# Designing a minibinder for a Pontibacter DUF4625 protein

The edge of a beta sheet poses a double chemical problem. Its backbone amides and carbonyls need precisely aligned hydrogen bond partners, while the oily side chains beside them need cover from water. A binder has to supply both without distorting its own fold. Here the target is a DUF4625 domain-containing protein from Pontibacter, and the binder is an 83-residue miniprotein. Every structure and every effect on binding below is computed by a prediction model, not measured.

Target sequence: MKLKTLLASMVAVVTFTACEDIFEGGSLQPDGSTPSLTINNPGKNQAITAAGGLRVNITAVDKDNVENLNFTLRGETAEKAVLNFSMQPGKRVVEFDTTVNVSGIAPGTYKLVVAATDKRTNLSTKEVTVNVK

Starting binder: DAARRLARALRRLGRTQARRFARAPVGEPVTFDDDDDDAGGNYRMTMTLLSATPDEASFRFDVRDADGDVTRFYMTLSRELLQ

Folding the sequences together gives this model.
Amino acid sequence: MKLKTLLASMVAVVTFTACEDIFEGGSLQPDGSTPSLTINNPGKNQAITAAGGLRVNITAVDKDNVENLNFTLRGETAEKAVLNFSMQPGKRVVEFDTTVNVSGIAPGTYKLVVAATDKRTNLSTKEVTVNVK
Amino acid sequence: DAARRLARALRRLGRTQARRFARAPVGEPVTFDDDDDDAGGNYRMTMTLLSATPDEASFRFDVRDADGDVTRFYMTLSRELLQ
């Protein structure tokens, strides 16, 4: 099994000090409470090679903390994702930046779908198309 | 940057470490230490196989950084990426 070789090239680092929110406990309304989610990389329709890897750079911000951050990579016509990643940062500001080793992936069109939830179960999703050569 | 040092440590997993993981029971954590002498290595990664089927395998990772903070994340990899 070659799993350890694949994983040795993948590192996820999630760190930013959350700013203390002095408005804690003041608002129970969901207005504007969904996570702010940005896919900084890959870009729309970005071309990559499997050997070059896929850089995933994501920023998520939520005043009620980002409880879960997930992304999947799926071929455009595939029923199953080739990669599913998740973590539970528990922080207000999350900046994720890593290059995922995708050696073994077939050439084709893929969709990267990113999802973030806060602890009130509000959900934000973003997606971007990636072309693997 | 701590992320870069950890990535280098993960890339240096040797055959012995791989054999330890391949022999570990499902759910038994296997710990890998950062052996990068230049970094003064306090990084430690624990990898646990949670499940495996012919089509995919699911893993839990616990990464302890130099400050002792542990970050946990999960991956499911398809057969294409496991080969």

In the starting model, the binder's fourth strand lies along a target strand, with binder Y74, T76 and S78 making backbone hydrogen bonds to target S86, N84 and V82. Binder F73 and M75 rest against target F85, and binder L81 meets target V102. Binder L10, F21 and M47 touch the target's hydrophobic N-terminal stretch, while binder D55 forms a salt bridge with target K80.

All mutations are in the binder. Each variant is built from, and compared with, the working design, meaning the best one so far.

Variant 1 is L10A+Q17R+A18I+L81V. Binder L10 contacts target V11 and binder L81 contacts target V102, while the other two have no steady partner. It ranks far worse and is dropped. The model cannot place the binder with confidence. Shortening both leucines may remove useful hydrophobic surface, but the four mutations cannot be judged separately.

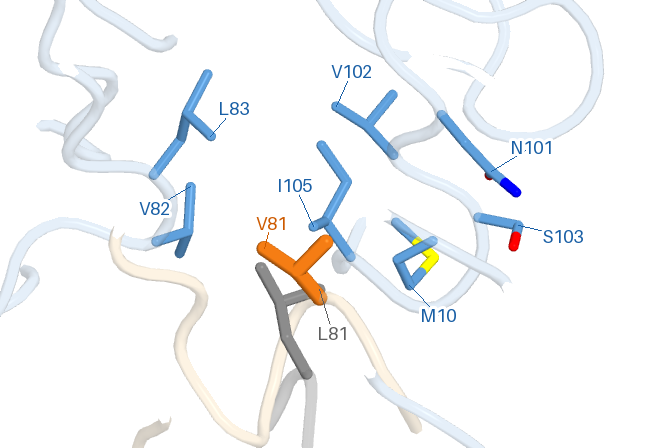
L81V, with the old side chain gray, the new one orange and target residues, including V82, L83, V102 and I105, blue. These views use one predicted model apiece and draw its polar contacts as dashes; a bond that most other predictions lack is treated as absent in the text.

Variant 2 is S78Q, at a fourth-strand serine that hydrogen bonds to target V82 and lies against it. The predicted effect is neutral, so serine stays. Glutamine keeps the backbone pairing and also reaches target K80, and a shift in pose brings binder L81 against target V82. Strand pairing uses main-chain atoms, which probably explains the tolerance.

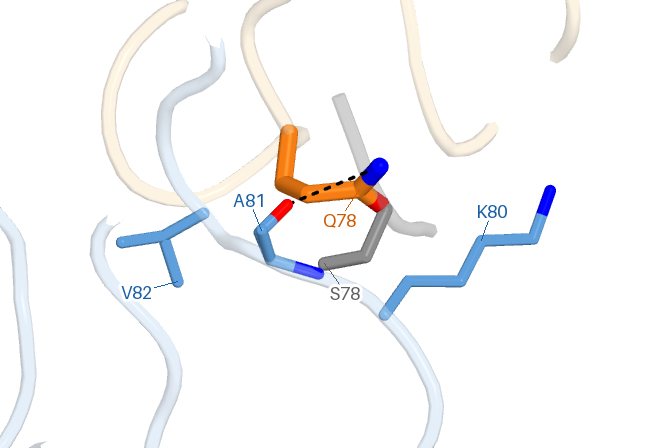
S78Q beside target K80, A81 and V82.

Variant 3 combines R11I+A22D+F59W+R72D. Of these, only binder R72 reaches the target, grazing its M87 and Q88. The set is computed to be strongly unfavorable and is discarded. No reliable complex emerges. The large swing toward negative charge or the bulkier tryptophan could be responsible, but the contacts do not say.

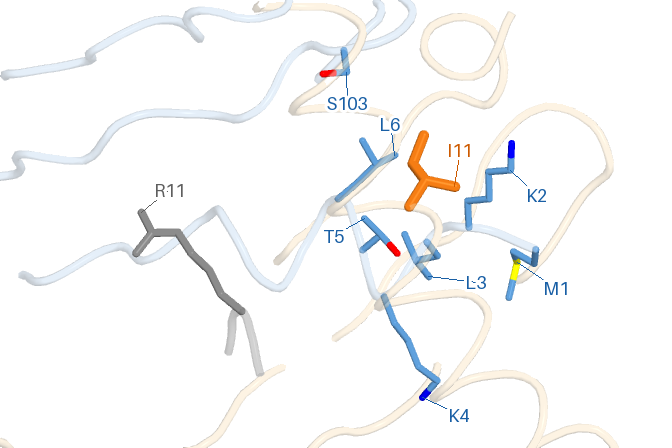
R11I laid onto the earlier design's pose, near target M1 through L6 and S103.

Variant 4 is F32A, removing a first-strand ring that has no steady target contact. It ranks better and becomes the working design. Alanine makes no steady contact either, but the pose shifts. The benefit is presumably indirect, perhaps a change in the binder's own packing.

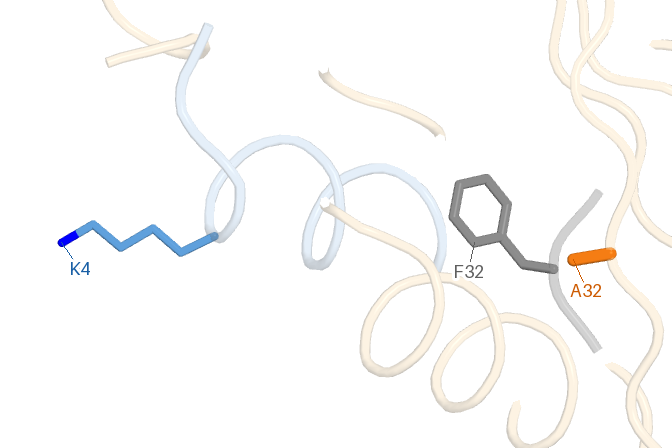
F32A with target K4 nearby.

Variant 5 is S78A, trimming the serine paired with target V82. The change is predicted to be tolerated, with no gain, and is not kept. Alanine preserves the backbone pairing and packing but loses the side-chain hydrogen bond to target V82. The hydroxyl therefore seems dispensable.

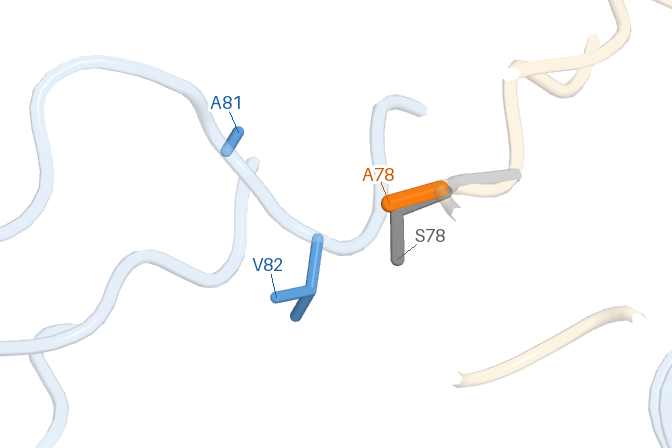
S78A beside target A81 and V82.

Variant 6 is A52S, at a second-strand position without a steady target partner. It ranks about the same, leaving the working design unchanged. Serine also stays out of the interface. Elsewhere, binder D55 regains its salt bridge with target K80, apparently to little effect, as is common for charge pairs that compete with water.

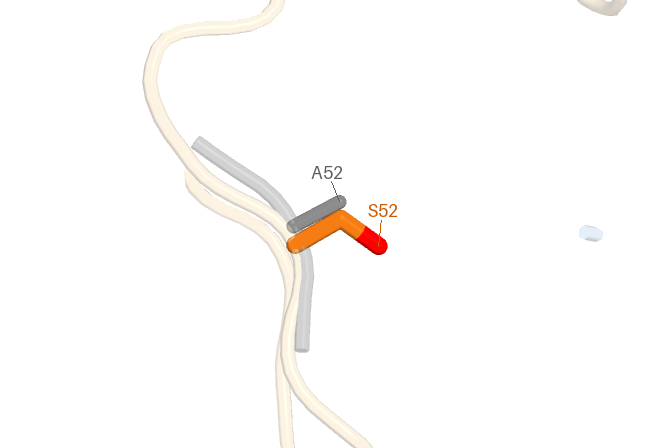
A52S, with no target residue close enough to draw.

Variant 7 is G14T+F21A+S78A+L82I. Binder G14 brushes target L7, while binder F21, S78 and L82 lie against target M10, V82 and M1, respectively. It is far inferior by the score and is set aside. Its placement is uncertain. Since S78A alone is tolerated, suspicion falls on the others, perhaps the loss of a flexible loop glycine or of a large helix side chain.

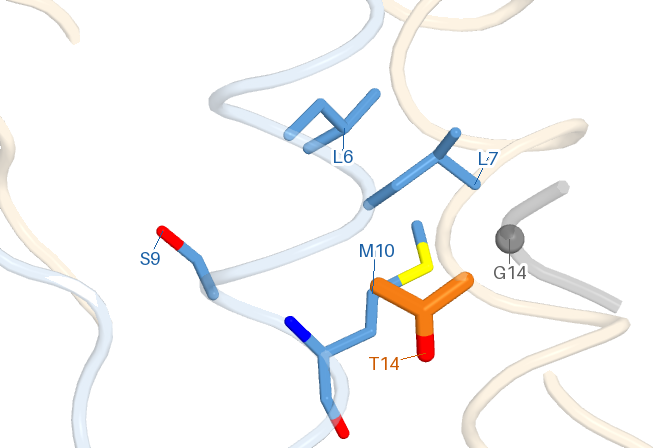
G14T overlaid on the earlier pose, with target L6, L7, S9 and M10.

Variant 8 is R11E+F21H+D55K+F59Y. Binder R11 and F21 contact target V11 and M10, binder D55 just reaches target K80, and binder F59 has no steady partner. The predicted effect is strongly negative, and the working design stands. There is no dependable pose to inspect. Two charge reversals and two more polar rings offer several possible causes, none isolated.

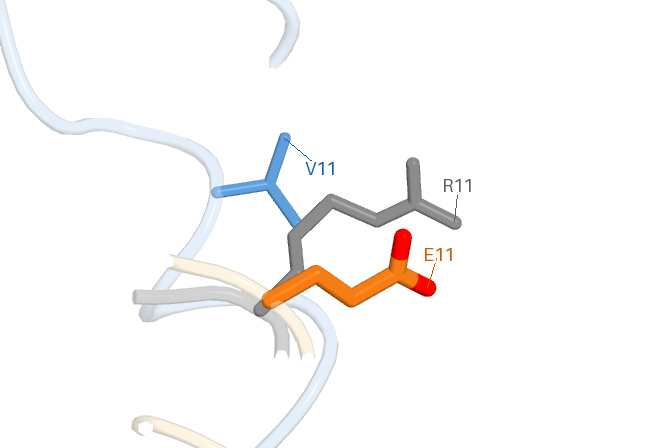
R11E overlaid on the earlier pose, beside target V11.

Variant 9 is L6Y+R19L+R72K+L81E. The first three positions touch the target only lightly, whereas binder L81 nestles among target V82, V102 and I105. This variant ranks far worse and is rejected. The model finds no convincing arrangement. Burying a carboxylate among hydrocarbon side chains is costly, making L81E a plausible but unproven cause.

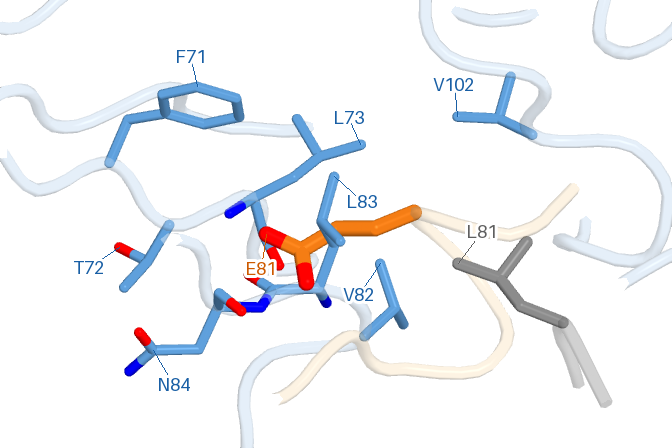
L81E overlaid on the earlier pose, near target F71, V82, L83 and V102.

Variant 10 is R11W+G14F+L77T+L81Y. Binder R11 contacts target V11, binder G14 and L77 make glancing contacts, and binder L81 occupies the patch around target V102. The combination is predicted to be very damaging and is not kept. No trustworthy pose results. Three new aromatic side chains may be too bulky, so added hydrophobic surface need not help.

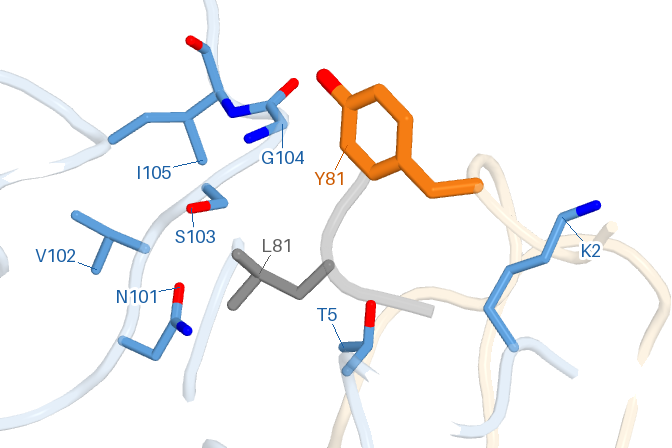
L81Y overlaid on the earlier pose, near target N101 through I105.

Variant 11 is L6A, shortening a first-helix leucine that skims target V14. It is computed to be neutral, and the working design stays. Alanine has no steady target contact, suggesting that the leucine contributes little in this pose.

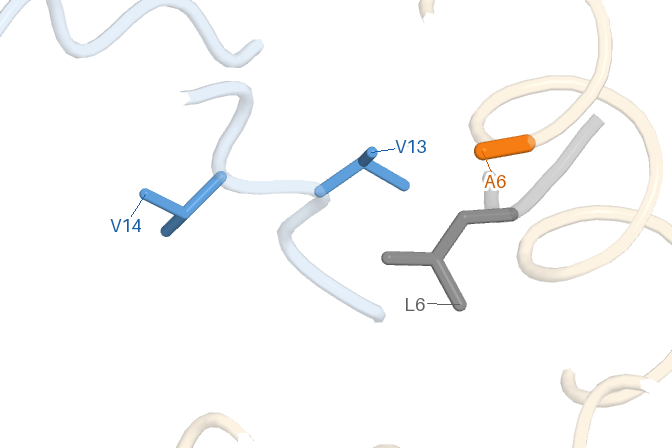
L6A near target V13 and V14.

Variant 12 is F59I, at a third-strand position with no steady target contact. It ranks far worse, so phenylalanine remains. The complex is no longer confidently modelled, which interface contacts cannot explain. The ring may support the binder's own core, an idea consistent with the poor showing of the variants containing F59W and F59Y.

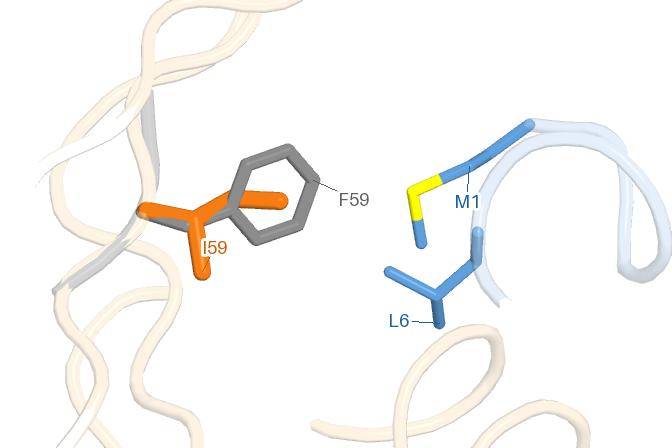
F59I overlaid on the earlier pose, with target M1 and L6.

Variant 13 is A3N+R72E+L81V+L82H. Binder A3 and L82 rest on target T15 and M1, binder R72 grazes target M87 and Q88, and binder L81 sits in its hydrophobic patch. The result is computed to be highly unfavorable, and nothing carries forward. The pose is unresolved. L81V again appears in a losing set, possibly because valine lacks leucine's reach, though three other mutations accompany it.

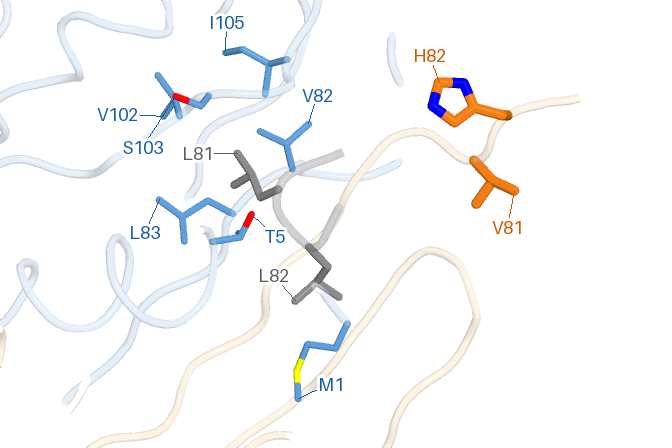
L81V+L82H overlaid on the earlier pose, with target M1, V82, V102 and I105.

Variant 14 is F73H, changing the fourth-strand ring that lies against target F85. The predicted effect is large and negative, so phenylalanine is retained. The model loses confidence in the binder's position. Histidine is smaller and more polar, and probably makes a poor substitute against the target's nonpolar ring.

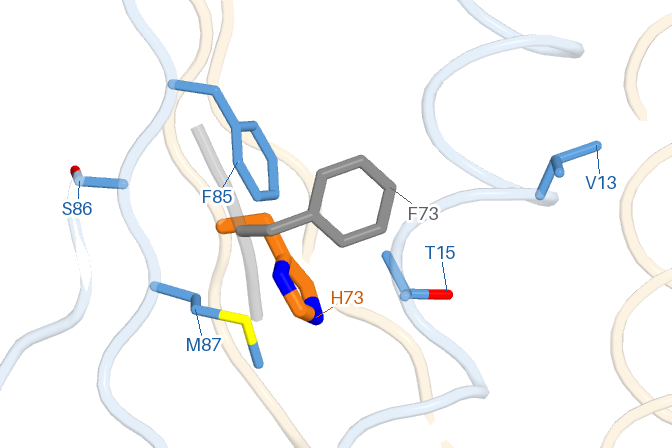
F73H near target F85, S86 and M87.

Variant 15 is L81M, replacing the leucine that contacts target V82, V102 and I105. It is far inferior by the score and is dropped. No reliable pose remains, and this time position 81 alone is responsible. Methionine is hydrophobic and similar in size, but unbranched and more flexible, so the patch seems to favor leucine's particular shape.

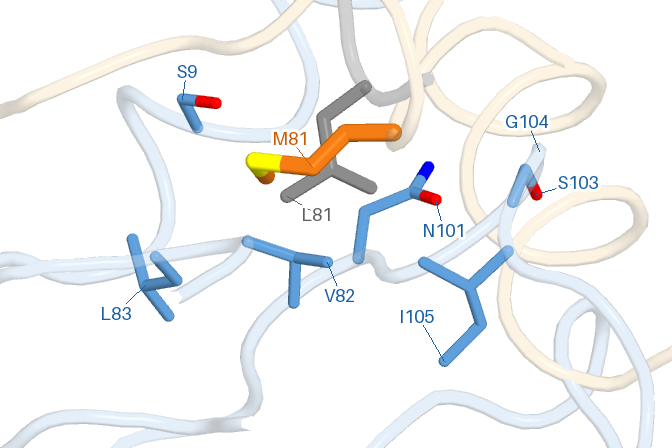
L81M overlaid on the earlier pose, near target V82, L83 and I105.

Variant 16 is P29S+M75L+E80P+L82I. Binder P29 has no steady partner, binder M75 and L82 contact target F85 and M1, and binder E80 skims target V82 and S103 through I105. It ranks far worse and is discarded. In the model, binder L75 contacts target M10, L83 and F85, and binder P80 meets target V82. However, binder I82 only brushes target L6, binder L81 trades target I105 for L83, and a hydrogen bond from binder S78 moves from target V82 to A81. Proline may distort the loop carrying binder L81, though no single mutation can be blamed.

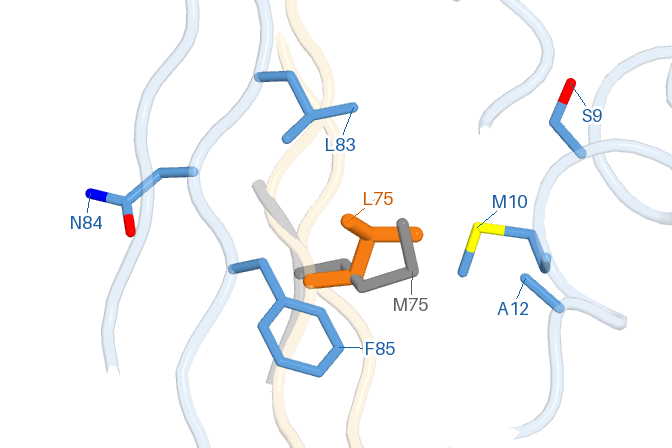
M75L among target M10, L83, N84 and F85.

Variant 17 is L6A+R15N+M75L+S78A. Binder L6 grazes target V14, binder R15 has no steady partner, and binder M75 and S78 engage target F85 and V82. The set is predicted to be advantageous, and all four mutations enter the working design. Binder L75 and A78 keep those partners, binder A6 has none, and binder N15 lightly touches target L6 and S9. As the pose shifts, binder D69 forms a salt bridge with target K91, binder R72 pairs with the backbone of target Q88, and binder E80 settles against target V82, while binder T71 leaves target F16. The longer strand pairing may help. L6A and S78A are each neutral alone, which points to R15N, M75L or a combined effect.

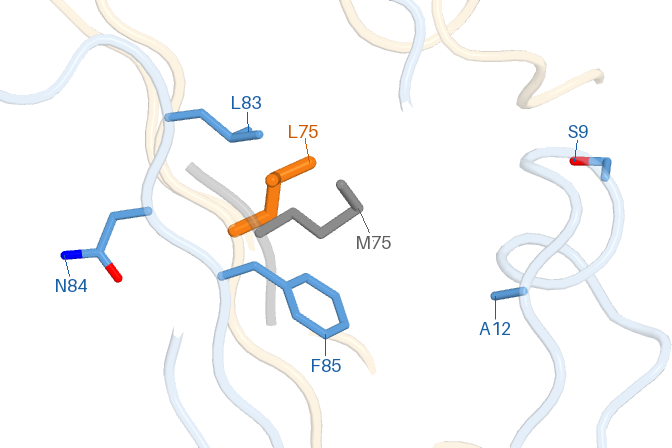
M75L with target S9, A12, L83, N84 and F85.

Variant 18 is Y43F, removing the hydroxyl from a second-strand tyrosine that brushes target M1 and L3. It ranks level with the working design and is not adopted. Phenylalanine sits more fully against target L3, but neither that contact nor the hydroxyl appears to matter much.

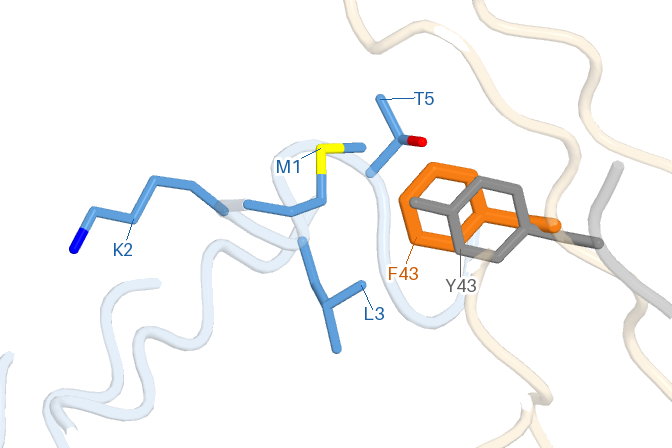
Y43F near target M1, K2, L3 and T5.

Variant 19 is D34Y, at a first-strand aspartate that just reaches target K4 and T5. It is far superior by the score and becomes the working design. The tyrosine itself has no steady target contact. Instead the pose shifts, bringing binder A6 and A7 against target M87 and F96. Binder D1 replaces binder D69 as the salt bridge partner of target K91, while binder E56 loses its salt bridge to target K80 and binder R72 its backbone bond to target Q88. The gain is probably indirect. Tyrosine suits a beta strand better than aspartate and may favor an arrangement that presents the first helix to the target's sheet.

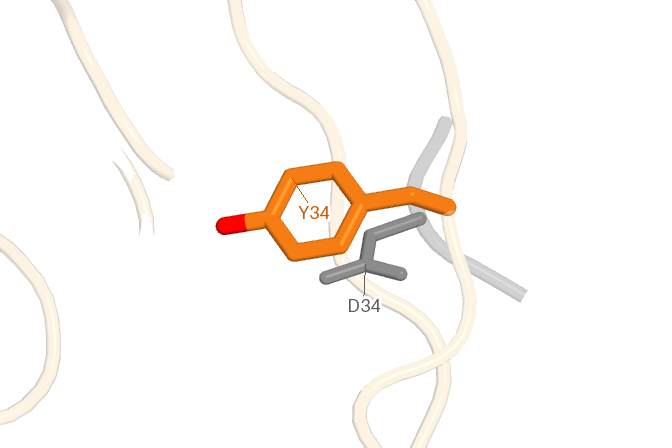
D34Y, with the old binder laid onto the new pose and no target residue close enough to draw.

The best design overall is variant 19, which carries L6A+R15N+F32A+D34Y+M75L+S78A. It ranks far better than the start, and its interface is predicted with confidence.

Final binder: DAARRAARALRRLGNTQARRFARAPVGEPVTADYDDDDAGGNYRMTMTLLSATPDEASFRFDVRDADGDVTRFYLTLARELLQ

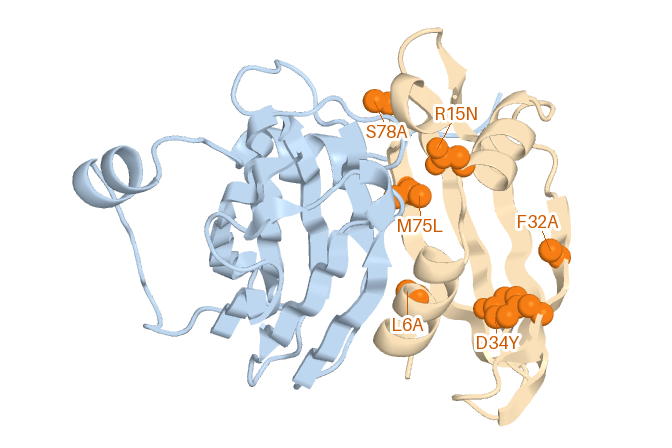
The final complex, with the target pale blue, the binder pale orange and side chains that differ from the start as orange spheres.

The predictions favor a binder that extends the target's sheet and covers the hydrophobic surface beside it. Binder Y74, T76 and A78 pair with the backbone of target S86, N84 and V82, and position 78 accepts serine, alanine or glutamine. Nonpolar binder F73, L75 and L77 cover target F85 and L83, with phenylalanine preferred over histidine at 73. Binder L81 fits among target V82, L83, V102 and I105, where even methionine is disfavored.

In the final model, the first helix supplies further cover: small alanines at binder 6 and 7 meet target M87 and F96, and binder L10 lies on target F85 and V100. Polar contacts complete the site, with binder D1 and R4 forming salt bridges to target K91 and E95, and binder N15 hydrogen bonding to target N101 and S103. The early contacts with the target's N-terminal stretch are no longer part of the interface.

Away from the target, the predictions favor alanine at binder 32, tyrosine at 34 and phenylalanine at 59, so a position without contacts is not necessarily free to change. They argue against replacing binder F59, putting a polar ring at 73, or altering the shape or charge of the leucine at 81.